# Mutating a minibinder against a phasin domain protein

The target, a phasin domain-containing protein from the Sinorhizobium/Ensifer group: MQAAPIPQTKPSFWPNPSSEFALADIASAQLPVARAQMAAIEATLRYQIEGLKFLGKRLDSHLRLLENSQQPDHINDLFDVWCSFYQNAFIDYAQEGARIAEIGASLAKKTANRLHQDEKHLVENLAVQTAI

The starting 70-residue minibinder: SEEERKRKYIKFVDEQIEKSEKEKAEALKKIVENIDGDSEEVVKNVFKVFALIEGISVLSSLKELLEASD

Folding the sequences together gives this model.
Amino acid sequence: MQAAPIPQTKPSFWPNPSSEFALADIASAQLPVARAQMAAIEATLRYQIEGLKFLGKRLDSHLRLLENSQQPDHINDLFDVWCSFYQNAFIDYAQEGARIAEIGASLAKKTANRLHQDEKHLVENLAVQTAI
Amino acid sequence: SEEERKRKYIKFVDEQIEKSEKEKAEALKKIVENIDGDSEEVVKNVFKVFALIEGISVLSSLKELLEASD
Repeated sequence: MQAAPIPQTKPSFWPNPSSEFALADIASAQLPVARAQMAAIEATLRYQIEGLKFLGKRLDSHLRLLENSQQPDHINDLFDVWCSFYQNAFIDYAQEGARIAEIGASLAKKTANRLHQDEKHLVENLAVQTAI
Repeated sequence: SEEERKRKYIKFVDEQIEKSEKEKAEALKKIVENIDGDSEEVVKNVFKVFALIEGISVLSSLKELLEASD
């Protein structure tokens, strides 16, 4: 009667029974993904907040136009109020373009720094695992 | 006179509306020309178009106000 060969334990591709190593490996892989998702949310929120601030500024400008249009008794003063509003609108839109570009530049810089930190943490985690 | 001044204001407003429509068309053209390359130029012209849309609306409302002031 031939005994069946003892099954070889499958070597390195089976997970180590230590659940701490398996959980650490999973956690190491999930943190950069979670940071990327949070960065996308941050980017969205920064643009939305700026858009709401700008909308509020333009609405306040329209409200002030209506208030200032009720005071003048003469057509010259009314014309001047509306011309000032017209000119200030162009200034506000130009400044908003610059703020949008500044948000984009700030987010690009933060993204580059975050990728550098994620790379550093991954290398450190791999070094710890191999040292054990 | 107030009536002559009102006519001058209406003429000025009409000229600015016409100029603003031309500037809006030019800015739209620049957006299309730069869409694949210079993103800062695109953003600048997008906000210029927004400014011109609001500006034309404001000028049109001002014209109506001036015409109604008798």

The site is helical and largely hydrophobic, running from target Ile75 to Ala101, with Arg58 and His62 alongside. Two binder helices lie against it, and every mutation below is in the binder. All structures and binding effects here are computed, and none is an experimental measurement.

## Phe12Trp + Ser69Leu

Q: What do two larger side chains do?

A: Predicted affinity rises. On the first helix, Trp12 keeps phenylalanine's contact with target Phe79 and also reaches Cys83. Near the chain's end, Leu69 rests against target Ile75, which serine only grazed. Binder Val43 also gains contact with target Gly97 and Ile100. Extra hydrophobic burial probably explains the gain, and this design becomes the current lead.

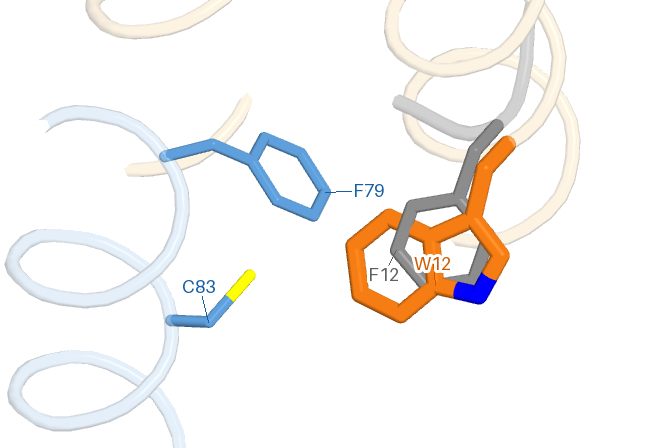
Phe12Trp beside target Phe79 and Cys83, with the old side chain gray, the new one orange and target residues blue. Here and below, any dashes link polar atoms that lie close in one sampled model; the text follows the consensus of the predictions, so the two can differ.

## Tyr9Ser + Phe47Arg

Q: Can polar residues replace an aromatic on each helix?

A: This design is far less likely to bind, by the model, and has no reliable pose. In the current lead, binder Tyr9 contacts target Ile75, Asn76 and Phe79, while Phe47 covers target Tyr93, Glu96, Gly97 and Ile100. A small serine and a charged arginine probably cannot replace that packing.

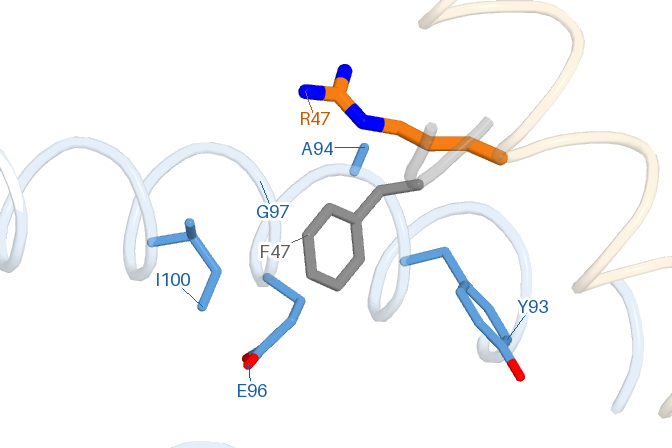
Phe47Arg near target Tyr93, Glu96, Gly97 and Ile100.

## Glu54Pro + Leu62Ala + Leu66Gly

Q: How does the second helix take these three?

A: Predicted affinity falls sharply, and the binder's placement becomes uncertain. Binder Glu54 forms a salt bridge with target Arg58 and hydrogen bonds with His62 and Tyr93, which proline cannot reproduce. The deleted leucines cover target Ile75, Phe79 and Trp82. Proline and glycine may also destabilize the helix.

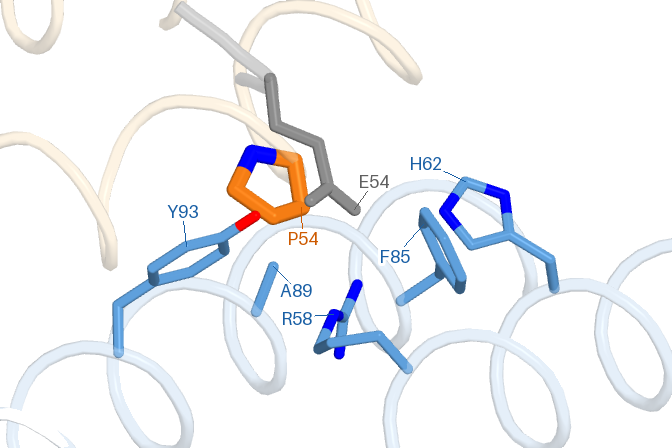
Glu54Pro, overlaid on the earlier pose, near target Arg58, His62 and Tyr93.

## Glu54Leu + Val58Ala

Q: What if both replacements are helix-friendly?

A: The result is a much poorer predicted binder, with no dependable pose. Leucine cannot pair with target Arg58, and alanine offers less surface than binder Val58 presents to target Trp82 and Phe85. Either loss could be responsible.

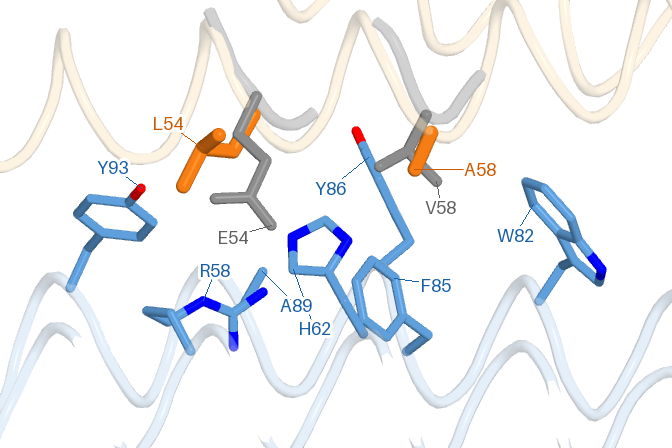
Glu54Leu + Val58Ala, overlaid on the earlier pose, near target Arg58, Trp82 and Phe85.

## Ala51Arg + Glu54Asp

Q: What follows from adding an arginine and shortening the acid?

A: The pair is expected to hurt badly, and the model cannot place the binder with confidence. Aspartate keeps the charge but may fall short of target Arg58. Arginine puts bulk and charge where binder Ala51 nestles against target Phe90 and Tyr93.

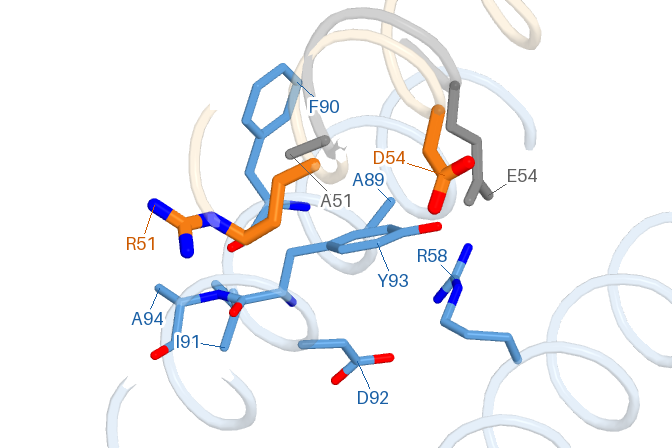
Ala51Arg + Glu54Asp, overlaid on the earlier pose, near target Arg58, Phe90 and Tyr93.

## Ala51Gln + Leu59Met

Q: How do longer, uncharged side chains fare?

A: They are predicted to weaken binding. Gln51 still meets target Phe90 and Tyr93, and Met59, like leucine, meets target Tyr86. However, binder Val43 and Phe50 lose their contacts, suggesting that the new side chains nudge part of the second helix away.

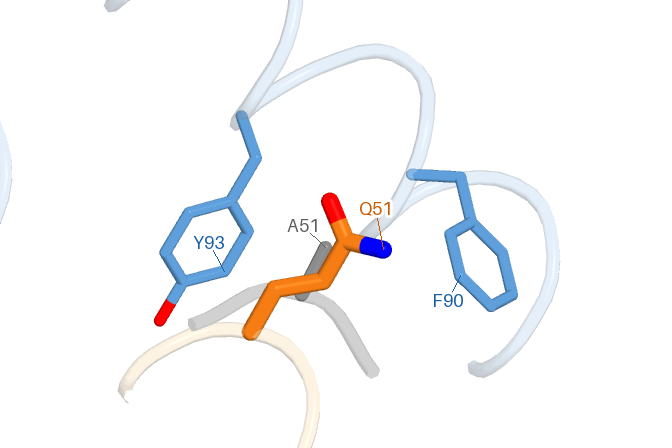
Ala51Gln beside target Phe90 and Tyr93.

## Phe47Ile + Leu69Glu

Q: What about a smaller hydrophobe and an acid near the terminus?

A: Predicted affinity barely moves, and the current lead stays. Ile47 retains target Tyr93 and Ile100 but loses Glu96 and Gly97. Glu69 leaves target Ile75 and only brushes Leu78, and binder Val43 loses its contacts. The contacts do not explain why these losses cost so little.

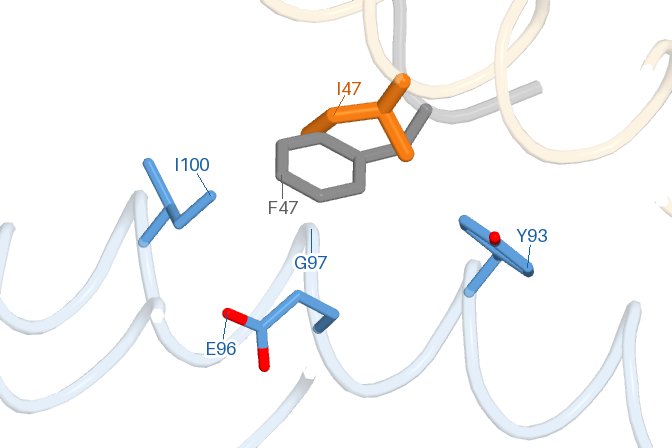
Phe47Ile near target Tyr93, Glu96, Gly97 and Ile100.

## Phe47Met + Glu54Lys + Leu59Val

Q: What happens when a charge reversal joins two hydrophobic swaps?

A: Binding is predicted to weaken greatly, with no trustworthy pose. Lysine would bring positive charge toward target Arg58, a plausible source of repulsion. Met47 also gives up a ring against target Tyr93, and Val59 has less reach toward target Tyr86.

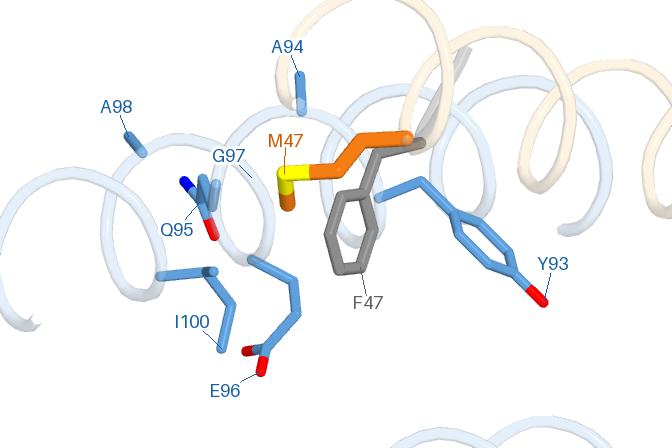
Phe47Met, overlaid on the earlier pose, near target Tyr93, Glu96, Gly97 and Ile100.

## Tyr9Phe + Ala51Ser

Q: What comes of removing one hydroxyl and adding another?

A: By the model, binding becomes far less likely, and the pose is unresolved. Phenylalanine lacks the hydroxyl with which binder Tyr9 can hydrogen bond to target Asn76. Serine adds polarity against target Phe90 and Tyr93, where burying it may be costly. The two effects cannot be separated.

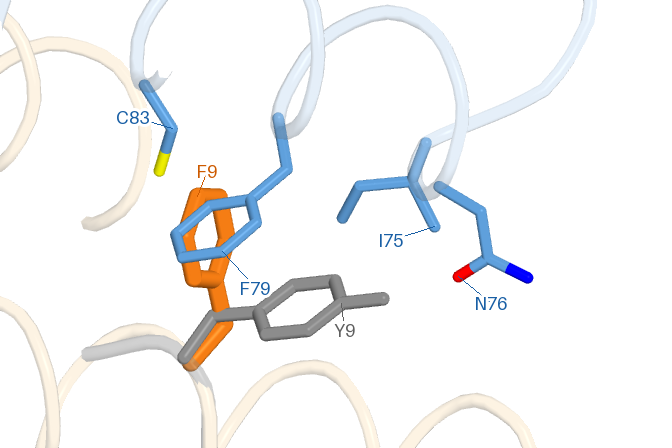
Tyr9Phe, overlaid on the earlier pose, near target Ile75, Asn76 and Phe79.

## Lys6Arg + Leu65Thr

Q: How does this pair, one on each helix, compare?

A: It makes a far poorer predicted binder. Arg6 touches target Ile75 as lysine does, but Thr65 hardly reaches target Leu78 and Trp82, both of which leucine covers. Binder Val43 also loses target Ile100. Thinner packing at position 65 is the likelier cause.

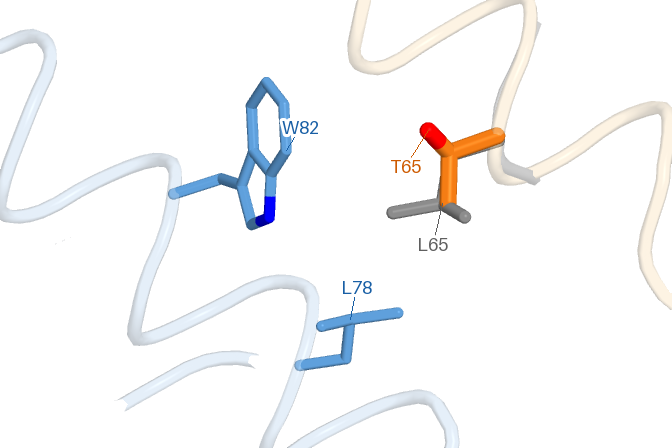
Leu65Thr beside target Leu78 and Trp82.

## Arg5Lys + Val49Ala

Q: What about exchanging basic residues and trimming a valine?

A: Predicted binding is essentially unchanged, so the current lead stands. Lys5 loses arginine's hydrogen bond to target Asn76 and only skims it. Binder position 49 has no lasting target contact either way, and Val43 again loses its contacts. These interactions appear dispensable here.

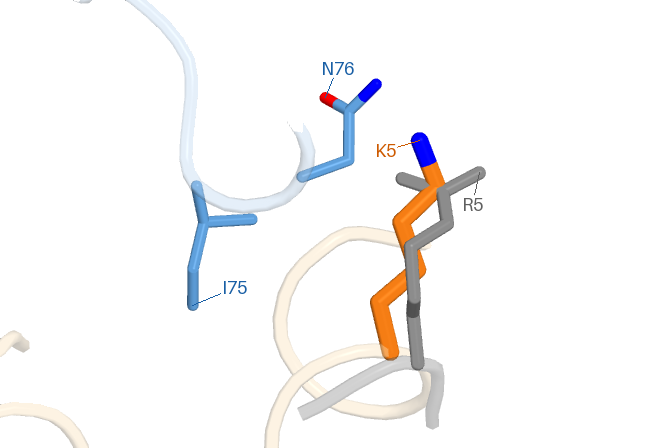
Arg5Lys near target Ile75 and Asn76.

## Val43Ile + Ala68Ser

Q: What does an extra methyl group do alongside an extra hydroxyl?

A: Together they are expected to help, and this design becomes the current lead. Where valine touches target Gly97 and Ile100, Ile43 touches Gly97 and Ala101. These small residues may leave room for the larger hydrophobe. Binder position 68 stays off the target, though an indirect contribution is possible.

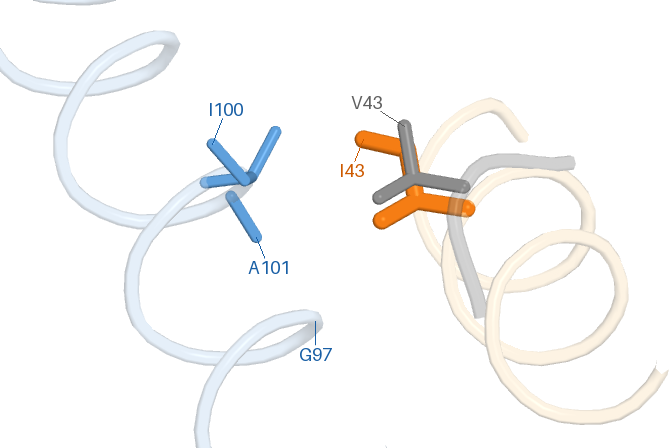
Val43Ile near target Gly97, Ile100 and Ala101.

## Ala51Leu + Leu52Met + Val58Tyr

Q: How does the middle of the second helix take more bulk?

A: Predicted affinity falls, and the binder adopts a different pose. Leu51 trades target Phe90 for Phe54 and Glu96 while keeping Tyr93, and Met52 loses leucine's contact with target Phe90. Tyr58 leaves target Trp82 and spreads over Phe85, Tyr86, Ala89 and Tyr93. The added bulk may not fit the original arrangement.

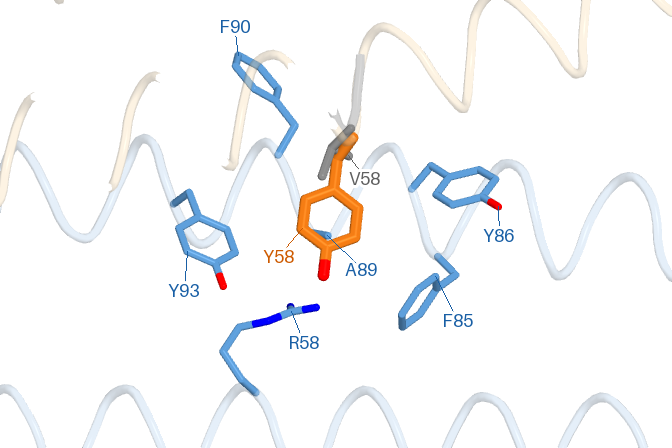
Val58Tyr, with the old binder overlaid on the new pose, near target Phe85, Tyr86, Ala89 and Tyr93.

## Leu62Val + Leu69Phe

Q: Can other hydrophobes stand in for two leucines?

A: The swap is expected to hurt severely, leaving no convincing pose. Binder Leu62 lies against target Phe79 and Trp82, and valine is both shorter and less suited to a helix. Phe69 might crowd target Ile75, but since position 69 tolerates serine and glutamate, Val62 seems the stronger suspect.

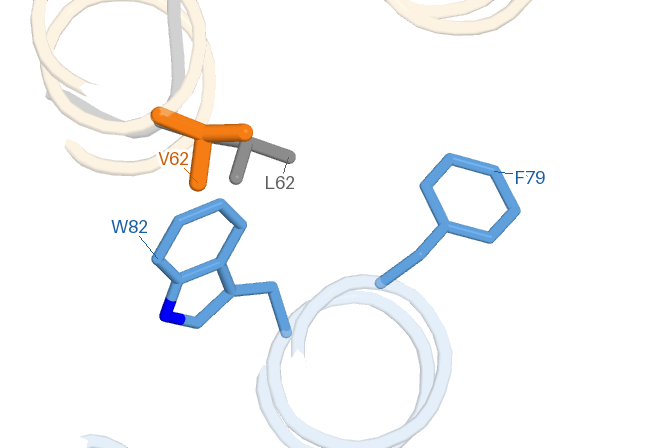
Leu62Val beside target Phe79 and Trp82.

## Phe50Leu + Val58Thr + Glu64Ala

Q: What results from dropping a ring, adding a hydroxyl and removing a charge?

A: This is a better predicted binder and becomes the current lead. Leu50 keeps phenylalanine's contact with target Tyr93, and Thr58, shaped much like valine, keeps target Trp82 and Phe85. Binder position 64 has no stable target contact before or after. With the same partners throughout, the contacts do not explain the gain.

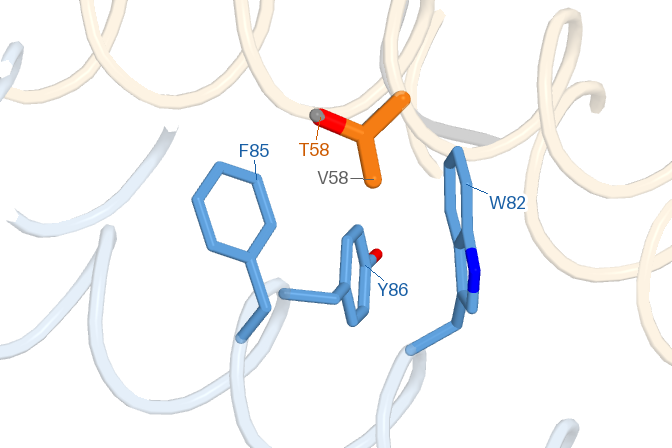
Val58Thr near target Trp82, Phe85 and Tyr86.

## Leu59Tyr + Leu62Pro + Leu69Met

Q: What happens when three leucines change together?

A: Predicted affinity drops steeply, and no firm pose emerges. Pro62 removes the leucine facing target Phe79 and Trp82 and probably distorts the helix. Tyr59 may crowd target Tyr86, while Met69, at the position beside target Ile75, is a milder change.

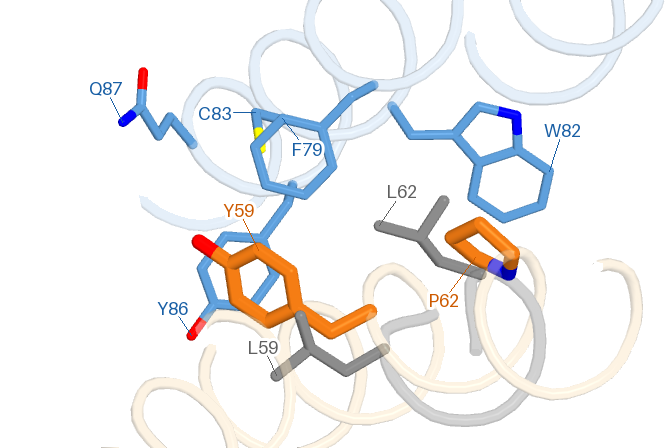
Leu59Tyr + Leu62Pro, overlaid on the earlier pose, near target Phe79, Trp82 and Tyr86.

## The best design

The best design carries Phe12Trp + Val43Ile + Phe50Leu + Val58Thr + Glu64Ala + Ala68Ser + Ser69Leu. It is a far better predicted binder than the start, with a confidently modelled interface.

Its sequence: SEEERKRKYIKWVDEQIEKSEKEKAEALKKIVENIDGDSEEVIKNVFKVLALIEGISTLSSLKALLESLD

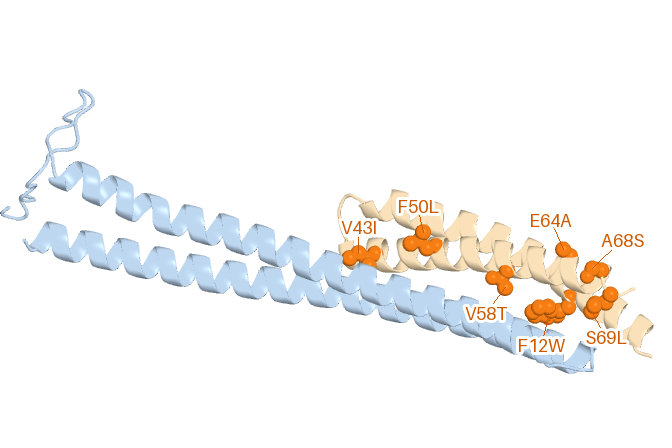
The whole final complex, with the target pale blue, the binder pale orange and side chains that differ from the start as orange spheres.

## What this target wants

The predictions favor close hydrophobic packing along the target's aromatic face, although the mutations come in groups, so each preference is an inference. At one end, binder Tyr9, Trp12, Leu62, Leu65 and Leu66 cover target Ile75, Leu78, Phe79, Trp82 and Cys83, with Tyr9 also hydrogen bonding to Asn76. At the other, binder Ile43, Phe47 and Leu50 cover target Tyr93 through Ala101.

In between, the model prefers alanine at binder position 51, a valine-sized residue at 58, and leucines at 52 and 59. Glutamate at binder position 54 supplies a salt bridge to target Arg58, and every design that replaces it is a far poorer predicted binder.

Binder positions 5, 49, 64, 68 and 69 appear more forgiving. The predictions argue against shortening the leucines around target Trp82, adding bulk or polarity at binder position 51, and placing proline or glycine in the second helix.